Editing a minibinder against a UPF0175 family protein

The target is a bacterial UPF0175 family protein, or possibly one domain of it.

Target sequence: MLVQLQVPDDIAAKLAEKWTDLPRCALEALAVDAYREGVLTAYEVQRMLGLSSRWKTEEFLKRSGAELRYTESDLREDAATLRRALSR

Starting minibinder: SGYTPYELLGVIDKILDRVGVAVMGYVRGKAPYDPEQAALLMEMLEIIAALLDRLAEAPEAGEPEFAEQLEEDQDRTADLIEKLEKVIEANS

All structures and binding changes described here are computer predictions, not laboratory measurements.

Problem: The starting design is the first incumbent, the design to beat. What does E to A at position 68 of the binder do?

Solution: Predicted affinity holds steady, and the incumbent stays. The glutamate, on helix 3, has no lasting target contact, and alanine only grazes target Y43, so little appears to depend on this side chain.

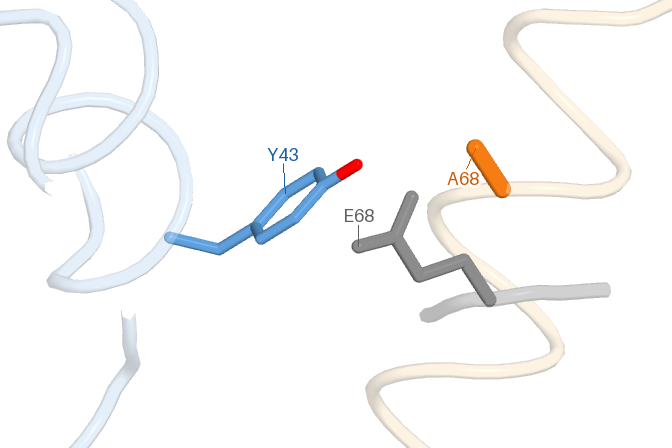
E to A at position 68 beside target Y43, with the old side chain gray, the new one orange and target residues blue. Only one of the repeated predictions is pictured each time, with dashes for its possible hydrogen bonds; the text counts only contacts that most of the models share.

Problem: What follows from I to L at position 12 with Q to R at position 69?

Solution: Predicted affinity is about the same, so neither edit is kept. Leucine on helix 1 just brushes target L82, where isoleucine had no steady contact. On helix 3, arginine rests against target Y43 as glutamine did, without finding a charged partner.

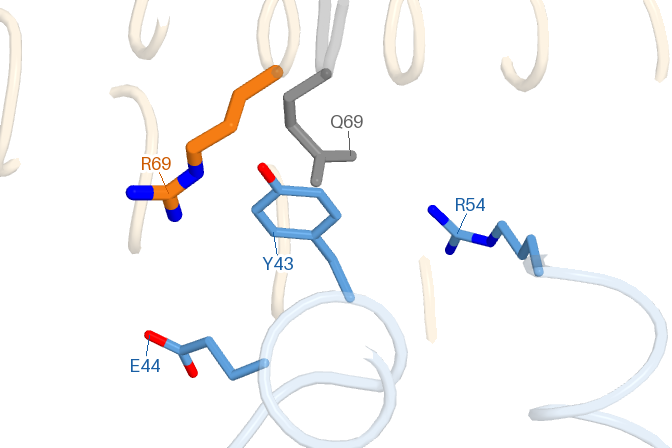
Q to R at position 69, with target Y43, E44 and R54.

Problem: How does Q to R at position 69 fare alongside D to M at position 73?

Solution: Predicted affinity rises, and this variant becomes the incumbent. Arginine keeps the contact with target Y43 and adds a hydrogen bond to target T41 and a salt bridge to target E44. Binder D73 skimmed target R54, whereas methionine has no steady contact. The methionine may help arginine settle into place, but the gain belongs to the pair.

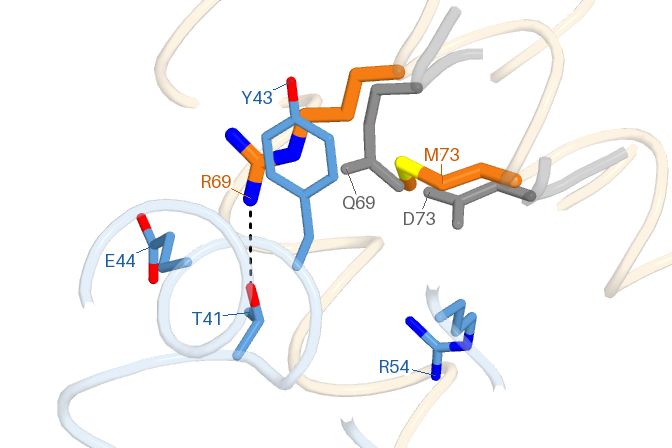
Q to R at position 69 and D to M at position 73, with target T41, Y43, E44 and R54.

Problem: What happens with A to V at position 50, on helix 2?

Solution: Predicted affinity hardly moves, and alanine stays. Valine sits against target L86, which alanine scarcely reached, but binder R54 loses its hydrogen bond to the backbone of target A85. The two effects may cancel.

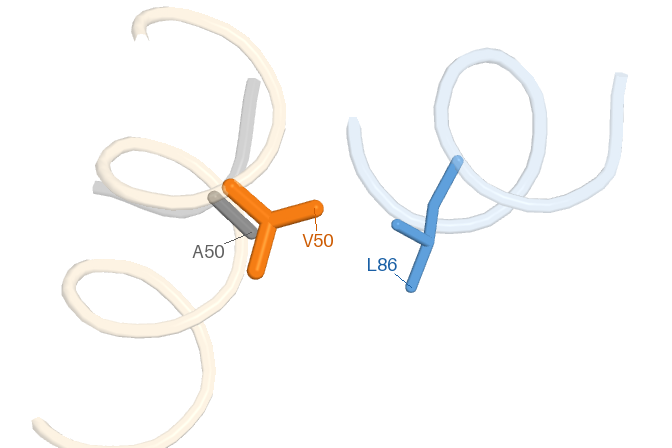
A to V at position 50, with target L86.

Problem: What about K to N at position 14 with E to M at position 43?

Solution: Predicted affinity falls, and both edits are dropped. Asparagine preserves lysine's contact with target T41 and adds a hydrogen bond to the backbone of target G38. Methionine replaces a salt bridge to target R83 with simple packing, and binder I47 also loses touch with that arginine. The missing charge pair is a plausible cause, though neither edit is tested alone.

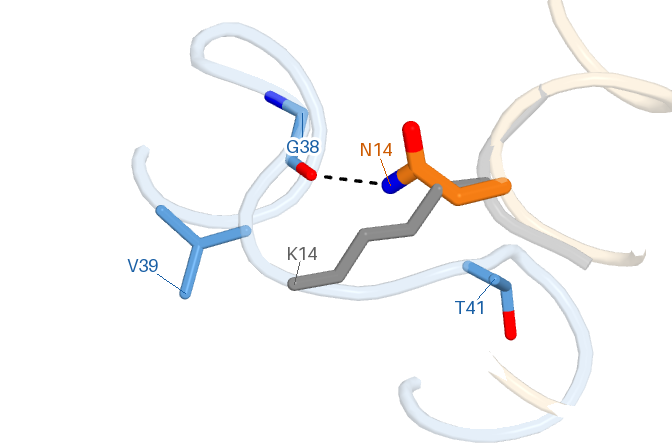
K to N at position 14, with target G38, V39 and T41.

Problem: What is the effect of R to E at position 69?

Solution: Predicted affinity falls, so arginine remains. Glutamate still lies against target Y43, but the hydrogen bond to target T41 and the salt bridge to target E44 are gone. A negative side chain probably suits the neighbourhood of that target glutamate poorly.

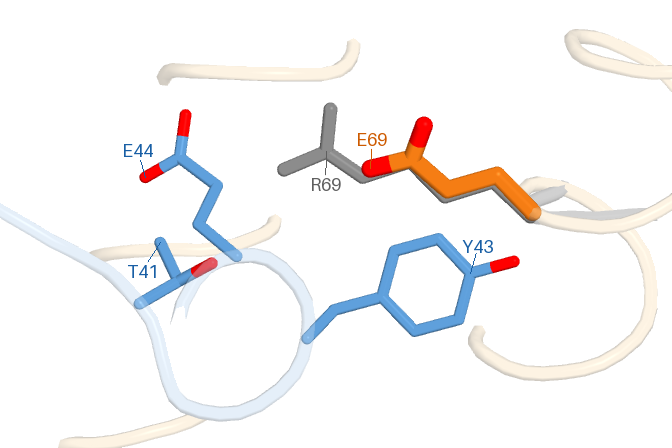
R to E at position 69, with target T41, Y43 and E44.

Problem: How does the design respond to R to K at position 76 with D to E at position 79?

Solution: Predicted affinity rises, and both helix 3 edits enter the incumbent. Binder R76 held its positive charge close to target R54; lysine keeps the packing without that close approach. Glutamate, one carbon longer than aspartate, which had no steady contact, forms a salt bridge with the same target arginine, while binder D17 gives up its own. Better charge matching here is the likely reason, though the shares of the two edits are unknown.

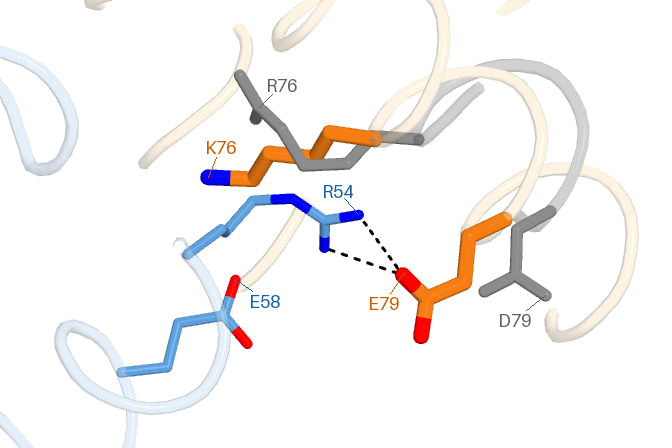
R to K at position 76 and D to E at position 79, with target R54 and E58.

Problem: What does D to Y at position 13, on helix 1, do?

Solution: Predicted affinity falls sharply, and the incumbent stands. Aspartate nestles against target T41 and hydrogen bonds to it, whereas tyrosine finds no stable contact. The binder shifts, and its K14 and D17 lose their holds on target T41 and A42 respectively. The ring may be too bulky for this polar spot.

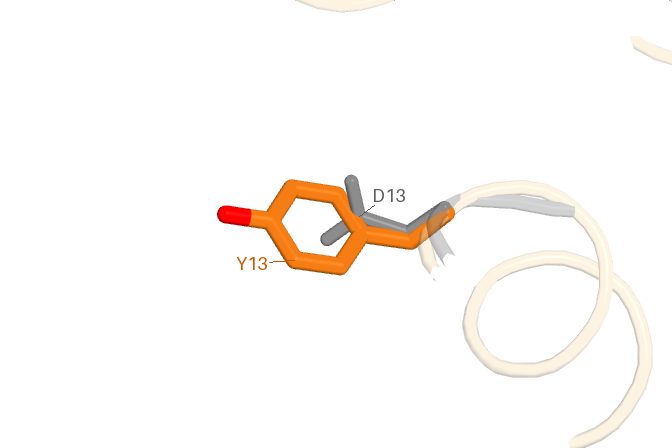
D to Y at position 13, with the old binder laid onto the new pose and no target residue near enough to draw.

Problem: What comes of V to F at position 19 with R to K at position 69?

Solution: There is a large fall in predicted affinity, and neither edit survives. Valine only grazed target Y70, while phenylalanine presses on target L75, D78 and L82. However, the binder moves, lysine loses arginine's contacts with target Y43 and E44, and binder D13 and K14 leave target T41. Either edit could be responsible, and the added packing evidently does not compensate.

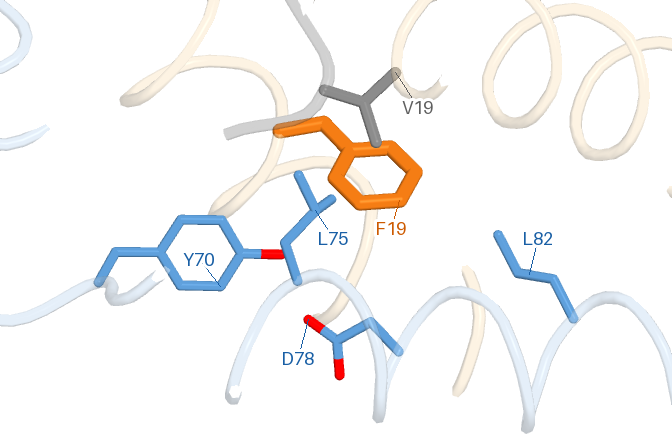
V to F at position 19, with target Y70, L75, D78 and L82.

Problem: How does a variant with V to A at position 21 and A to V at position 22 compare?

Solution: Its predicted affinity falls, so it is set aside. On helix 1, binder A21 scarcely reaches target L68, where valine made firm contact, and binder V22 meets target Y70 as alanine did. Elsewhere, binder D13 and D17 gain salt bridges to target R54, but the hydrogen bond to target T41 and the salt bridge to target E44 break. Moving the bulk along by one residue may alter how the helix sits.

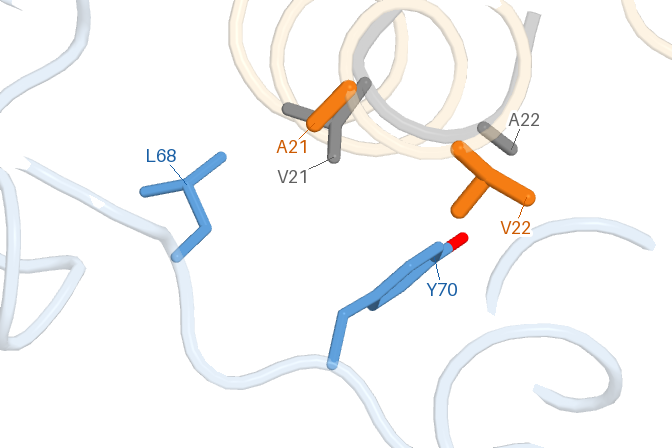
V to A at position 21 and A to V at position 22, with target L68 and Y70.

Problem: What happens with E to R at position 68 and R to I at position 69?

Solution: Predicted affinity falls steeply, and both edits are discarded. Neither new side chain holds a target contact, so the old ones with target Y43 and E44 vanish, as does the salt bridge from binder E65 to target R47. An arginine next door apparently cannot stand in for binder R69.

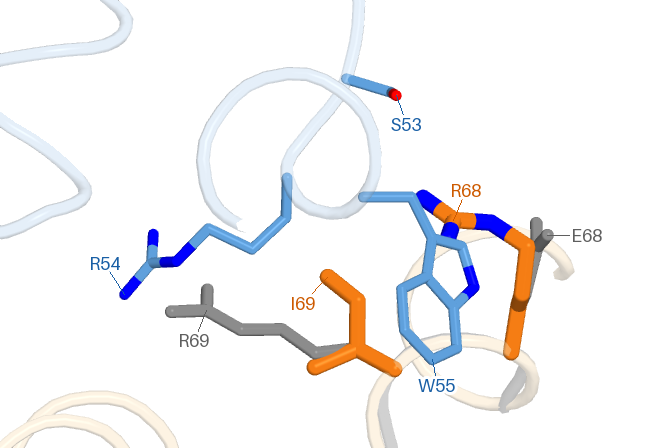
E to R at position 68 and R to I at position 69, with the old binder laid onto the new pose beside target S53, R54 and W55.

Problem: What is the result of D to N at position 17?

Solution: Predicted affinity falls a long way, and aspartate is retained. It lies against target T41 and hydrogen bonds to the backbone of target A42; asparagine does neither, and binder R69 loses its salt bridge too. The two side chains are similar in size, which suggests that the charged carboxylate, a stronger acceptor for a backbone NH, is what matters.

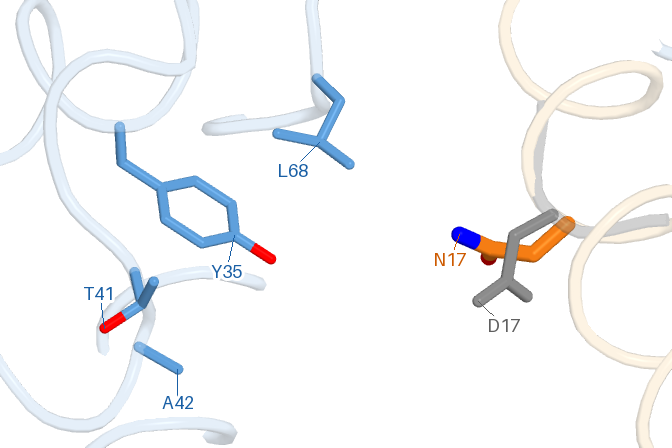
D to N at position 17, with target Y35, T41, A42 and L68.

Problem: What does E to Y at position 72, on helix 3, do?

Solution: Predicted affinity rises, and tyrosine joins the incumbent. Glutamate touched target Y43 and formed a salt bridge with target R54. Tyrosine lies against both and reaches target Q46 as well. Its broad ring seems to be worth more than the charge pair, perhaps because binder E79 already supplies one.

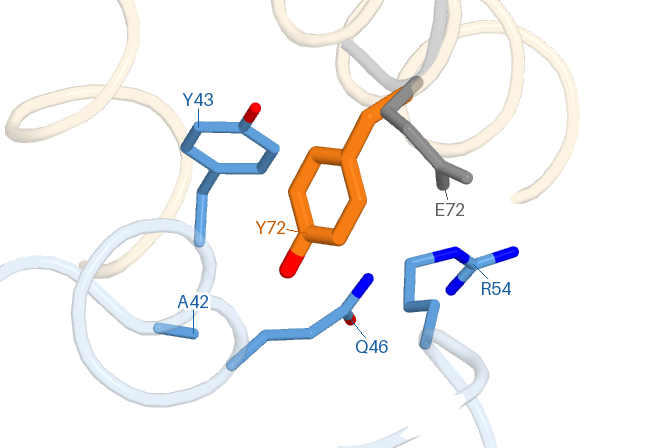
E to Y at position 72, with target A42, Y43, Q46 and R54.

Problem: What follows from I to R at position 47 with E to N at position 79?

Solution: Predicted affinity stays level, and the incumbent is unchanged. Arginine retains isoleucine's contacts with target L82, R83 and L86, but brings a like charge near target R83. Asparagine gives up the salt bridge to target R54. New packing from helix 2 onto target L75 and L86 may offset these costs.

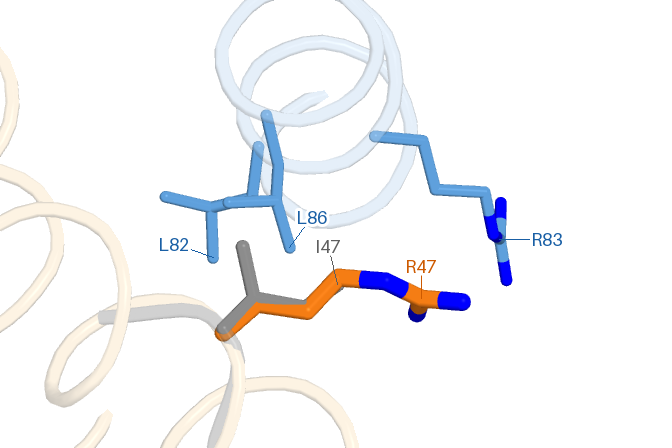
I to R at position 47, with target L82, R83 and L86.

Problem: How does D to L at position 13 fare?

Solution: Predicted affinity falls heavily, so aspartate stays. Leucine touches target T41 and Y43 but cannot make aspartate's hydrogen bond to the threonine, and binder R69 separates from target E44. Taken with the tyrosine variant, this points to a need for a small polar side chain here.

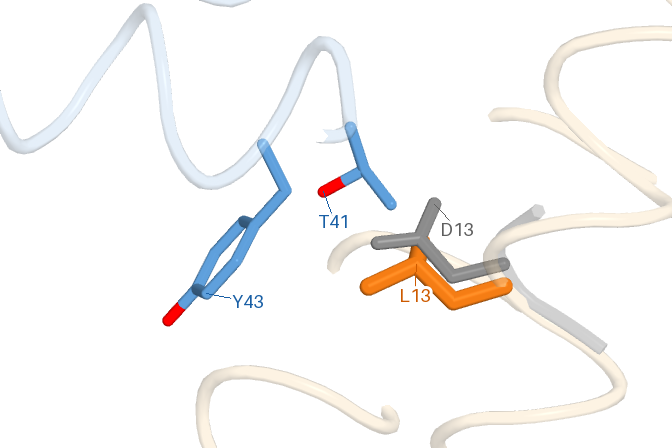
D to L at position 13, with target T41 and Y43.

Problem: What about I to V at position 15, on helix 1?

Solution: Predicted affinity is essentially unchanged, and isoleucine is kept. The shorter valine loses target T81 but still meets target D78 and L82, while binder D75 gains a salt bridge to target R54. The position seems to tolerate a small trim.

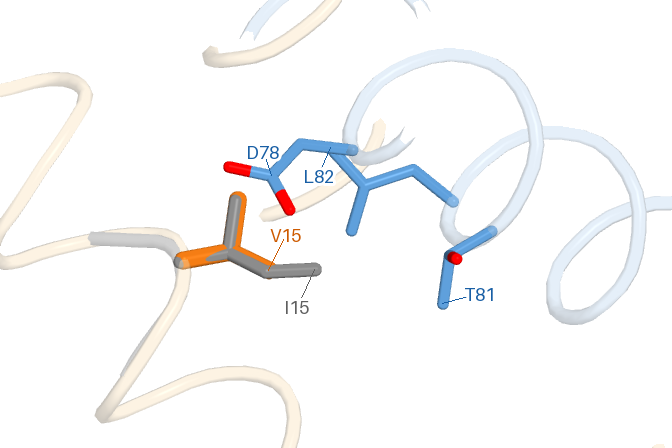
I to V at position 15, with target D78, T81 and L82.

Problem: What comes of R to Q at position 69 with Y to E at position 72?

Solution: Predicted affinity falls sharply on restoring these starting residues, and the incumbent holds. Glutamine keeps target Y43 but loses the salt bridge to target E44. Glutamate regains a salt bridge to target R54 but lacks the ring's reach to target Q46. The drop is larger than the earlier gain from tyrosine alone, suggesting that binder R69 also contributes.

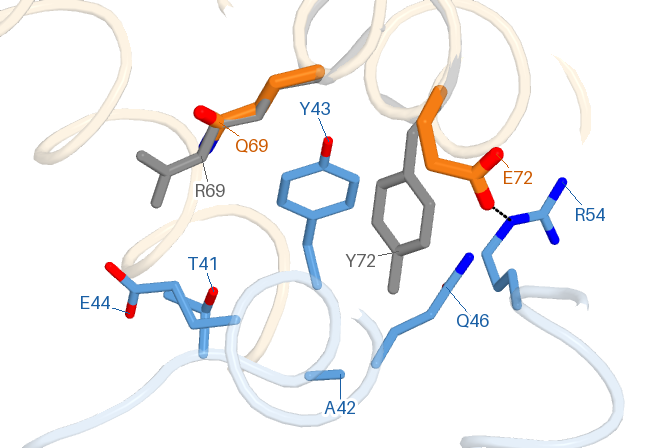
R to Q at position 69 and Y to E at position 72, with target Y43, E44, Q46 and R54.

The best design overall carries Q to R at position 69, E to Y at position 72, D to M at position 73, R to K at position 76 and D to E at position 79, all on helix 3. Its predicted affinity is far above that of the start, and its interface is modelled with confidence.

Final sequence: SGYTPYELLGVIDKILDRVGVAVMGYVRGKAPYDPEQAALLMEMLEIIAALLDRLAEAPEAGEPEFAERLEYMQDKTAELIEKLEKVIEANS

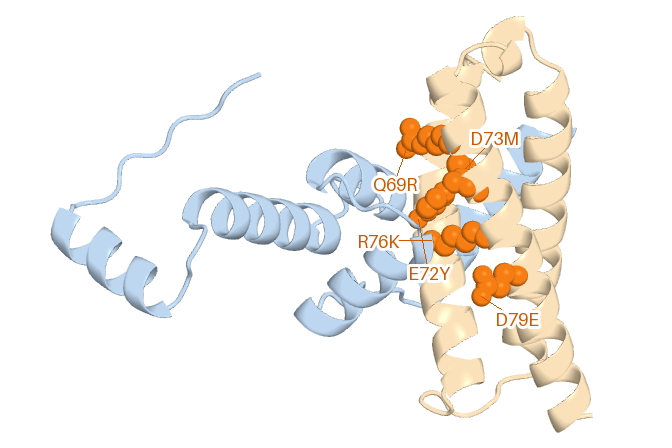
The final complex, with the target pale blue, the binder pale orange and the side chains that differ from the start as orange spheres.

On helix 1, the predictions favor aspartates at positions 13 and 17, hydrogen bonded to target T41 and the backbone of target A42. Binder I15 and V21 supply aliphatic packing, and binder R18 pairs with target D78. On helix 2, hydrophobic L40, M44, I47, I48 and L51 cover the target helix from L75 to L86, with binder E43 pairing with target R83, though most of these positions are untested. On helix 3, the predictions favor arginine at 69 facing target E44, tyrosine at 72 across target Y43, Q46 and R54, and lysine at 76 with glutamate at 79 around target R54.

They disfavor bulky or hydrophobic side chains at 13, a neutral amide at 17 and an acid at 69. Every variant that gives up binder R69 has lower predicted affinity, and added packing generally fails to pay when the polar contacts with target T41, A42 and E44 are lost.